# Fitting a helical minibinder to a mannose-6-phosphate isomerase domain protein

A lone lysine stands out in a site made mostly of aromatic and aliphatic side chains on β-strands. The site belongs to the target, a mannose-6-phosphate isomerase type II C-terminal domain-containing protein. All structures and binding effects described here are computed, not measured.

Target sequence: MNVDSNEKVDRPWGYYINLYGDNNSGYRVKKIVVNVKGKLSLQSHDHRVEHWIIVKGEGRVIVGENCFSVGKGIHIYIPKKALHRIENIGEEDLELIETQIGDYLGEDDIIRYEDIYNRI

Starting binder: QELSEEDKIVFATELIARYYLETGDNEAAQELFEEIGKMTPEEAFEFAKEFARENGFEEEAERIIEEIRNR

The predicted pose of the binder on its target:
Amino acid sequence: MNVDSNEKVDRPWGYYINLYGDNNSGYRVKKIVVNVKGKLSLQSHDHRVEHWIIVKGEGRVIVGENCFSVGKGIHIYIPKKALHRIENIGEEDLELIETQIGDYLGEDDIIRYEDIYNRI
Amino acid sequence: QELSEEDKIVFATELIARYYLETGDNEAAQELFEEIGKMTPEEAFEFAKEFARENGFEEEAERIIEEIRNR
């Protein structure tokens, strides 16, 4: 069921657009836009991997225990269960294409560690 | 119609995701994502089209392109 294709979803850090897929399509593609100084919640998920390709701007990424800077054209692989987060460290919107791949892509697979952001 | 540079990257990533779903070859899919990350959008677009043709995914590649044009 491909409900809400192209629907913009606002978040405190920016927004994303669902470009393709649903919970059971096997993959989902999103455009993610992170405002200047925006930072996504630290999260993990058990049933999918993610691939990020940075298309604009500069970011700082956490994957597992690694923390590194990324810019336009960089690919980031996020394995199942890995902690991950991206933060805009540039002076313009940070834009990336996120491809999720897995047998289940539902939001209830997302574990958010927002207390790390606000202390656990 | 010519795809934008962003849409060329989107096409390449959707094609690789489809390849992964069809084959289950996680290591190959990861290598393909790493390769397109090093390319310009035009290079990634052409690479993914050629990859699709060589692996029997050309109809799916054309469907993805048309879908992107209609978004």

The 71-residue binder meets the site mainly through helices 1 and 2, with further contacts near its C terminus. Each mutant is built from the best design so far.

## 1. Ile9→Ala/Ala17→Asp/Phe33→Lys/Glu67→Phe

With Ile9→Ala/Ala17→Asp/Phe33→Lys/Glu67→Phe, predicted affinity decreases, so the starting design stays. Originally, binder Ile9 touches target Ile53, Ala17 meets target Tyr27 and Ile101, Phe33 lies among target His51, His75, Thr99 and Ile101, and Glu67 rests on target Tyr20. The mutant has no reliable pose. Burying new charges may be costly, but no mutation is isolated.

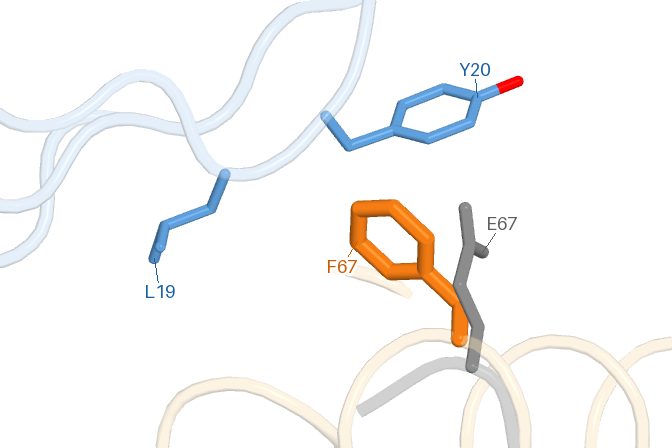
Glu67→Phe, overlaid on the earlier pose near target Leu19 and Tyr20, with the old side chain gray, the new one orange and target residues blue. These views use one predicted model apiece and draw its polar contacts as dashes; the text counts only contacts that most of the models share.

## 2. Glu14→Ile

Glu14→Ile greatly increases predicted affinity and is carried forward. On helix 1, the glutamate lies against target Tyr20, Tyr27 and Val29. Isoleucine keeps both tyrosine contacts, probably covering the rings without the cost of stripping water from a carboxylate. Binder Val10 also shifts from target Leu19 to Val29, while binder Glu67 and Arg71 gain hydrogen bonds to target Tyr20 and Asn6, respectively.

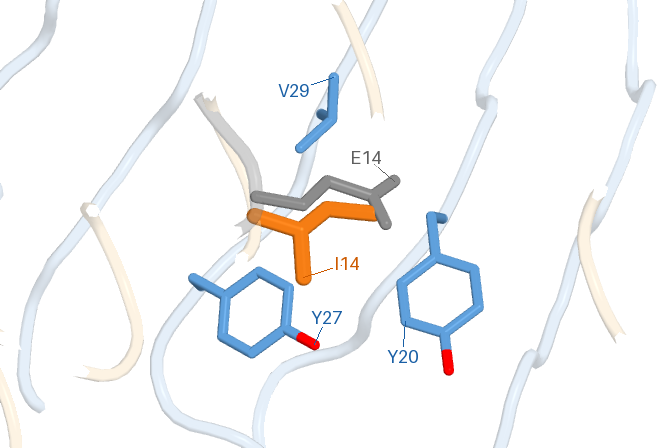
Glu14→Ile beside target Tyr20, Tyr27 and Val29.

## 3. Gln30→Glu

Predicted affinity decreases sharply with Gln30→Glu, which is discarded. Both versions of this helix 2 residue touch target Tyr77, and binder Arg71 gains contact with target Tyr20, so the contacts do not explain the loss. A charge may be harder to accommodate here than a neutral amide.

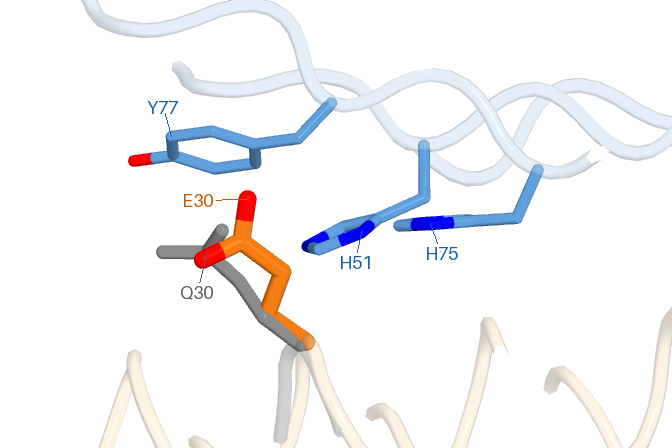
Gln30→Glu with target His51, His75 and Tyr77.

## 4. Glu6→Met/Val10→Tyr/Asn26→Gly/Phe33→Leu

The mutant Glu6→Met/Val10→Tyr/Asn26→Gly/Phe33→Leu shows a large decrease in predicted affinity and is dropped. Beforehand, binder Glu6 forms a salt bridge with target Lys31, Val10 touches target Val29, Asn26 hydrogen-bonds to target Tyr77, and Phe33 sits against the target histidines. No dependable complex emerges, and the blame cannot be divided among the mutations.

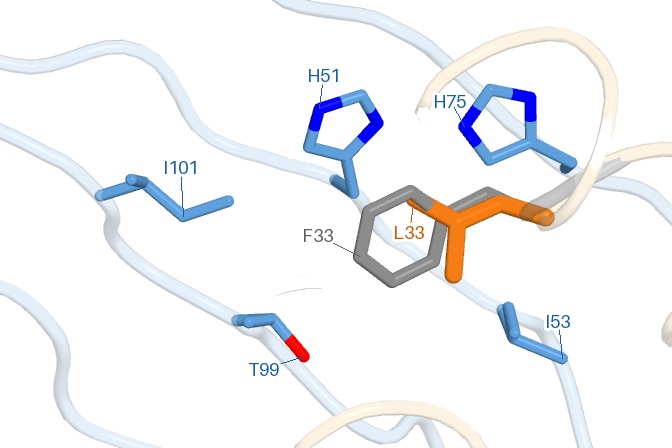
Phe33→Leu, overlaid on the earlier pose, with target His51, Ile53, His75, Thr99 and Ile101.

## 5. Phe33→Trp

Phe33→Trp strongly decreases predicted affinity, so phenylalanine stays on helix 2. Tryptophan still reaches target His51, His75 and Ile101 but loses Thr99. The larger ring probably sits less snugly, suggesting that aromatic character alone is not enough.

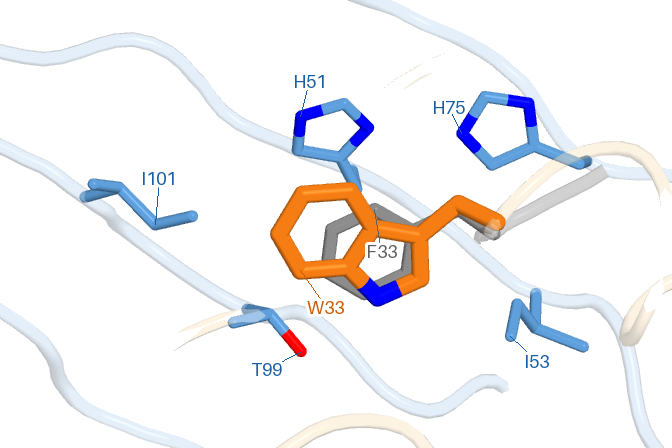
Phe33→Trp among target His51, Ile53, His75, Thr99 and Ile101.

## 6. Glu34→Phe

After Glu34→Phe, predicted affinity decreases steeply, and the mutation is rejected. The helix 2 glutamate rests against target His75, whereas the mutant cannot be placed with confidence. A flexible polar side chain may suit that histidine better than a bulky ring.

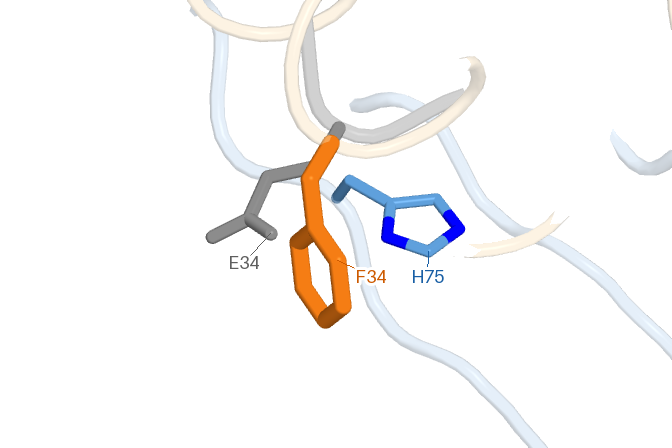
Glu34→Phe next to target His75.

## 7. Val10→His/Thr13→Tyr/Glu34→Tyr/Ile64→Leu

Together, Val10→His/Thr13→Tyr/Glu34→Tyr/Ile64→Leu greatly decrease predicted affinity and are set aside. In the best design so far, Val10 meets target Val29, while Thr13 grazes target Val29, Ile53, Ile97 and Thr99. Binder Glu34 and Ile64 touch target His75 and Tyr20, respectively. The new rings may crowd the interface, but there is no trustworthy pose to confirm this.

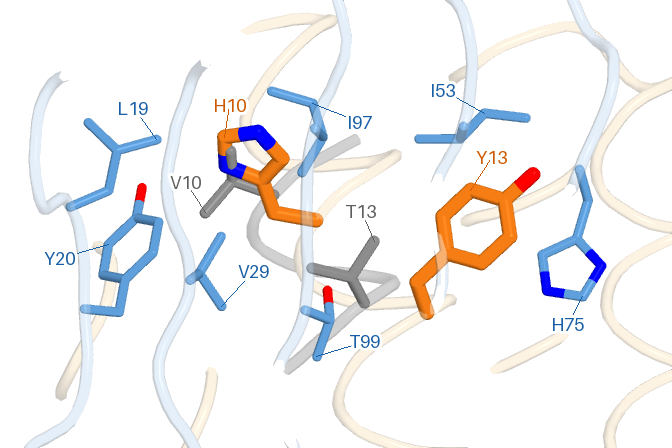
Thr13→Tyr and Val10→His with target Leu19, Tyr20, Val29, Ile53, His75, Ile97 and Thr99.

## 8. Phe33→Ile

Phe33→Ile brings a large decrease in predicted affinity and is not kept. The model gives no convincing binding arrangement. Isoleucine is hydrophobic, but its short, branched shape probably cannot span target His51, His75, Thr99 and Ile101 as the flat ring does.

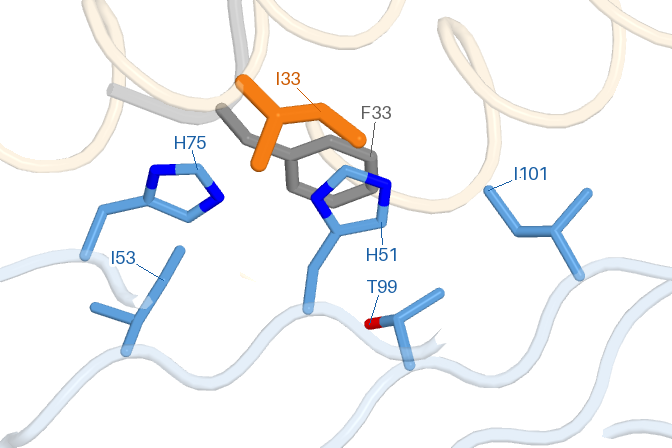
Phe33→Ile facing target His51, Ile53, His75, Thr99 and Ile101.

## 9. Thr13→Val

Predicted affinity increases with Thr13→Val, and this mutant becomes the best design so far. On helix 1, threonine only brushes target Val29, Ile53, Ile97 and Thr99, whereas valine settles against target Val29. Exchanging a hydroxyl for a methyl group preserves size and probably suits this largely nonpolar patch. The gain comes despite binder Leu21 losing contact with target Tyr27.

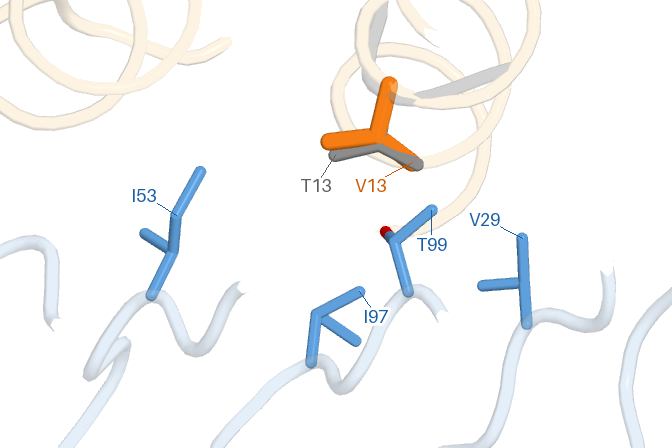
Thr13→Val near target Val29, Ile53, Ile97 and Thr99.

## 10. Gln30→Glu

Repeated with Val13 in the binder, Gln30→Glu again decreases predicted affinity sharply, so glutamine remains. Contact with target Tyr77 persists and offers no explanation. Since the two side chains have nearly the same shape, charge or the loss of a hydrogen-bond donor is the likelier cause.

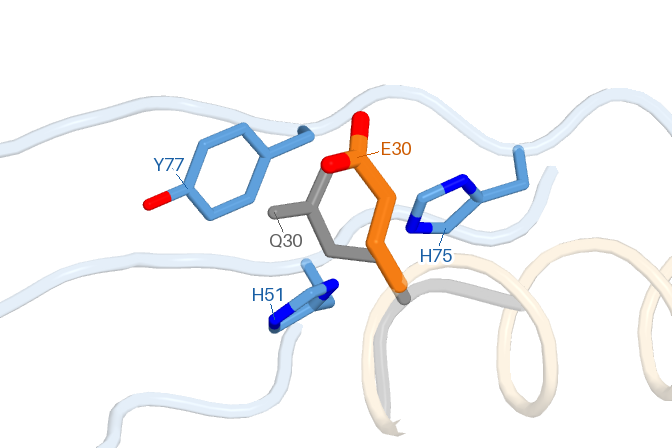
Gln30→Glu beside target His51, His75 and Tyr77.

## 11. Glu67→Lys

Glu67→Lys leaves predicted affinity essentially unchanged and is not adopted. On helix 4, lysine still leans on target Tyr20 but lacks the glutamate's hydrogen bond to it. That bond apparently adds little, perhaps because water competes for it.

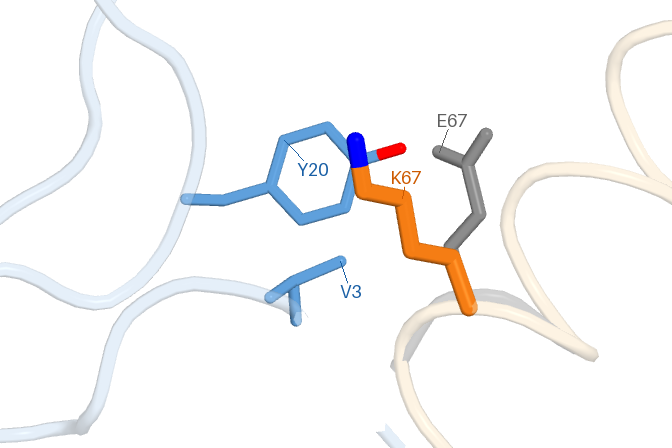
Glu67→Lys with target Val3 and Tyr20.

## 12. Phe11→Leu/Ile16→Val/Phe45→Lys/Glu67→Lys

With Phe11→Leu/Ile16→Val/Phe45→Lys/Glu67→Lys, predicted affinity increases, and all four mutations are carried forward. Binder positions 11 and 16 on helix 1 and 45 on helix 3 make no lasting target contact before or after. Position 67 again keeps its contact with target Tyr20 but loses the hydrogen bond.

Elsewhere, binder Glu6, Leu21 and Ile64 gain contacts with target Ile97, Tyr27 and Tyr20, respectively, while binder Arg18 leaves target Tyr27. Because Glu67→Lys alone is neutral, at least one other mutation appears to matter, possibly by adjusting how the helices sit.

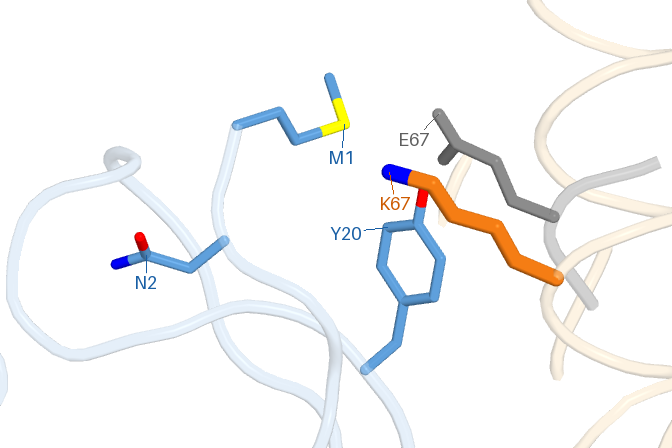
Glu67→Lys near target Met1, Asn2 and Tyr20.

## 13. Phe33→Leu

On its own, Phe33→Leu greatly decreases predicted affinity and is discarded. The ring's contacts with target His51, His75, Thr99 and Ile101 give way to an uncertain pose. Leucine favors helices, so lost shape complementarity is a more plausible cause than a weakened helix.

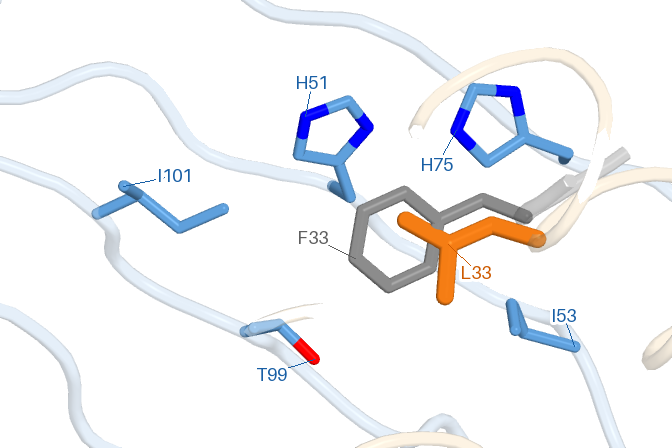
Phe33→Leu among target His51, Ile53, His75, Thr99 and Ile101.

## 14. Glu6→Trp/Tyr20→Thr/Phe33→Asn/Gly37→Ile

For Glu6→Trp/Tyr20→Thr/Phe33→Asn/Gly37→Ile, predicted affinity holds roughly level, and the best design so far stands. Binder Trp6 gives up the salt bridge but still touches target Lys31 and Ile97 and adds Val55. Binder Thr20 keeps the contact with target Ile101. Binder Asn33 retains target His75 and gains Ile53, losing His51, Thr99 and Ile101. Where binder Gly37 hardly reaches the surface, isoleucine covers target Ile53, Val55 and Gly73.

New nonpolar contacts may offset the loss of binder Phe33, although other contacts also shift and no single mutation can be credited.

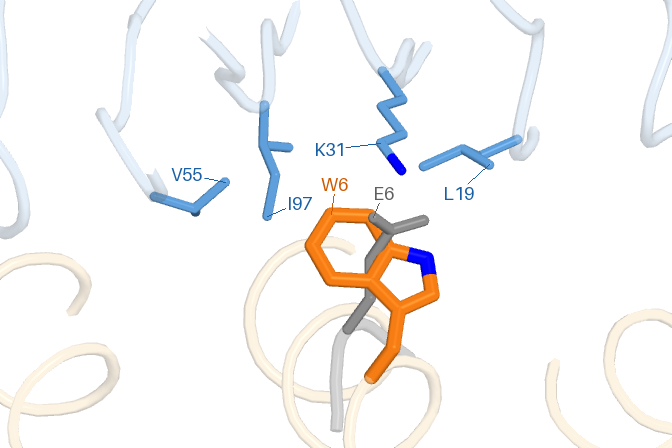
Glu6→Trp with target Leu19, Lys31, Val55 and Ile97.

## 15. Ala17→Val

Ala17→Val causes a steep decrease in predicted affinity, so alanine stays on helix 1. Either residue touches target Tyr27 and Ile101, but the neighbors change. Binder Val13 loses target Val29, and binder Leu21 loses target Gly26 and Ile101, although binder Val10 gains target Leu19. The extra bulk may prop the helix away from the strands.

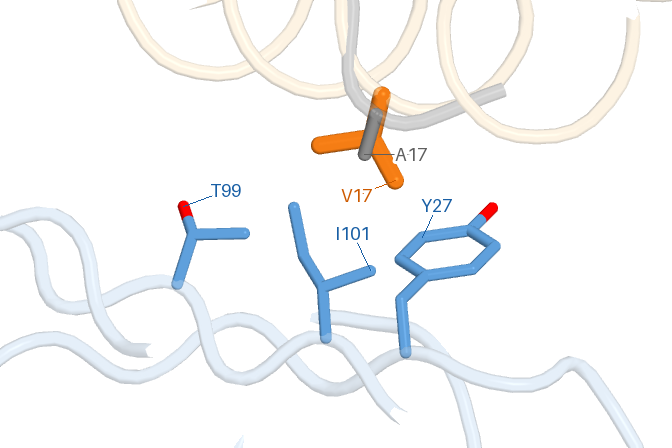
Ala17→Val beside target Tyr27, Thr99 and Ile101.

## 16. Ala17→Phe/Asn26→Trp/Glu34→His/Lys38→Leu

Combining Ala17→Phe/Asn26→Trp/Glu34→His/Lys38→Leu strongly decreases predicted affinity, and the mutant is dropped. Before mutation, binder Ala17 fits against target Tyr27 and Ile101, and Glu34 against target His75. Binder Asn26 and Lys38 only skim target Tyr77 and Gly73, respectively. No reliable pose results. Crowding at position 17 would agree with the valine result, but it is not isolated here.

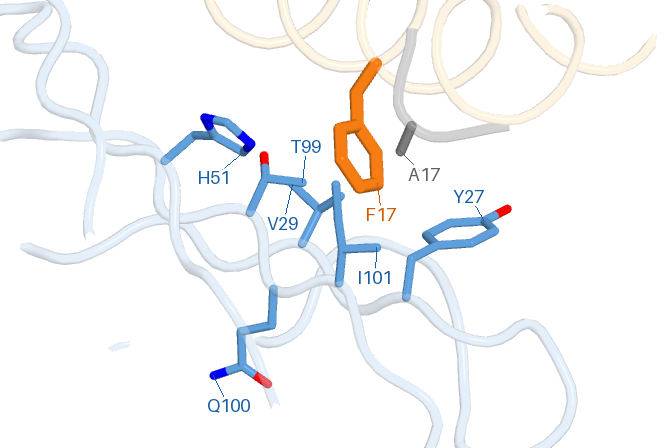
Ala17→Phe with target Tyr27, Val29, His51, Thr99, Gln100 and Ile101.

## The resulting design

Mutant 12 is the best overall, with far higher predicted affinity than the start. It carries Phe11→Leu/Thr13→Val/Glu14→Ile/Ile16→Val/Phe45→Lys/Glu67→Lys, and its interface is modelled with confidence.

Final binder: QELSEEDKIVLAVILVARYYLETGDNEAAQELFEEIGKMTPEEAKEFAKEFARENGFEEEAERIIEKIRNR

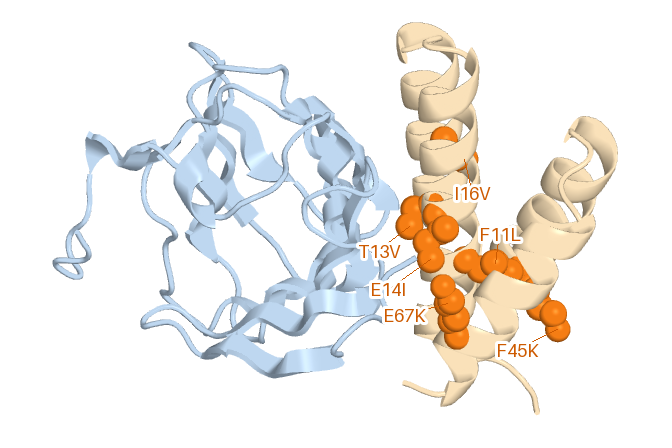
The final complex, with the target pale blue, the binder pale orange and side chains that differ from the start as orange spheres.

## What this target wants from a binder

On helix 1, the predictions favor closely fitted nonpolar side chains: Val13 against target Val29, Ile14 against target Tyr20 and Tyr27, and a small Ala17 against target Tyr27 and Ile101. Binder Tyr20 and Leu21 extend this surface. Binder Glu6 pairs with target Lys31, though that salt bridge is never tested alone.

On helix 2, they favor neutral Gln30 by target Tyr77, Glu34 by target His75, and Phe33 across target His51, His75, Thr99 and Ile101. Replacing that phenylalanine is tolerated only in a combination that adds contacts elsewhere. On helix 4, position 67 accepts either glutamate or lysine beside target Tyr20.

The predictions argue against threonine at binder position 13, glutamate at 14 or 30, added bulk at 17, an aromatic ring at 34, and a lone exchange of Phe33 for a larger ring or an aliphatic side chain.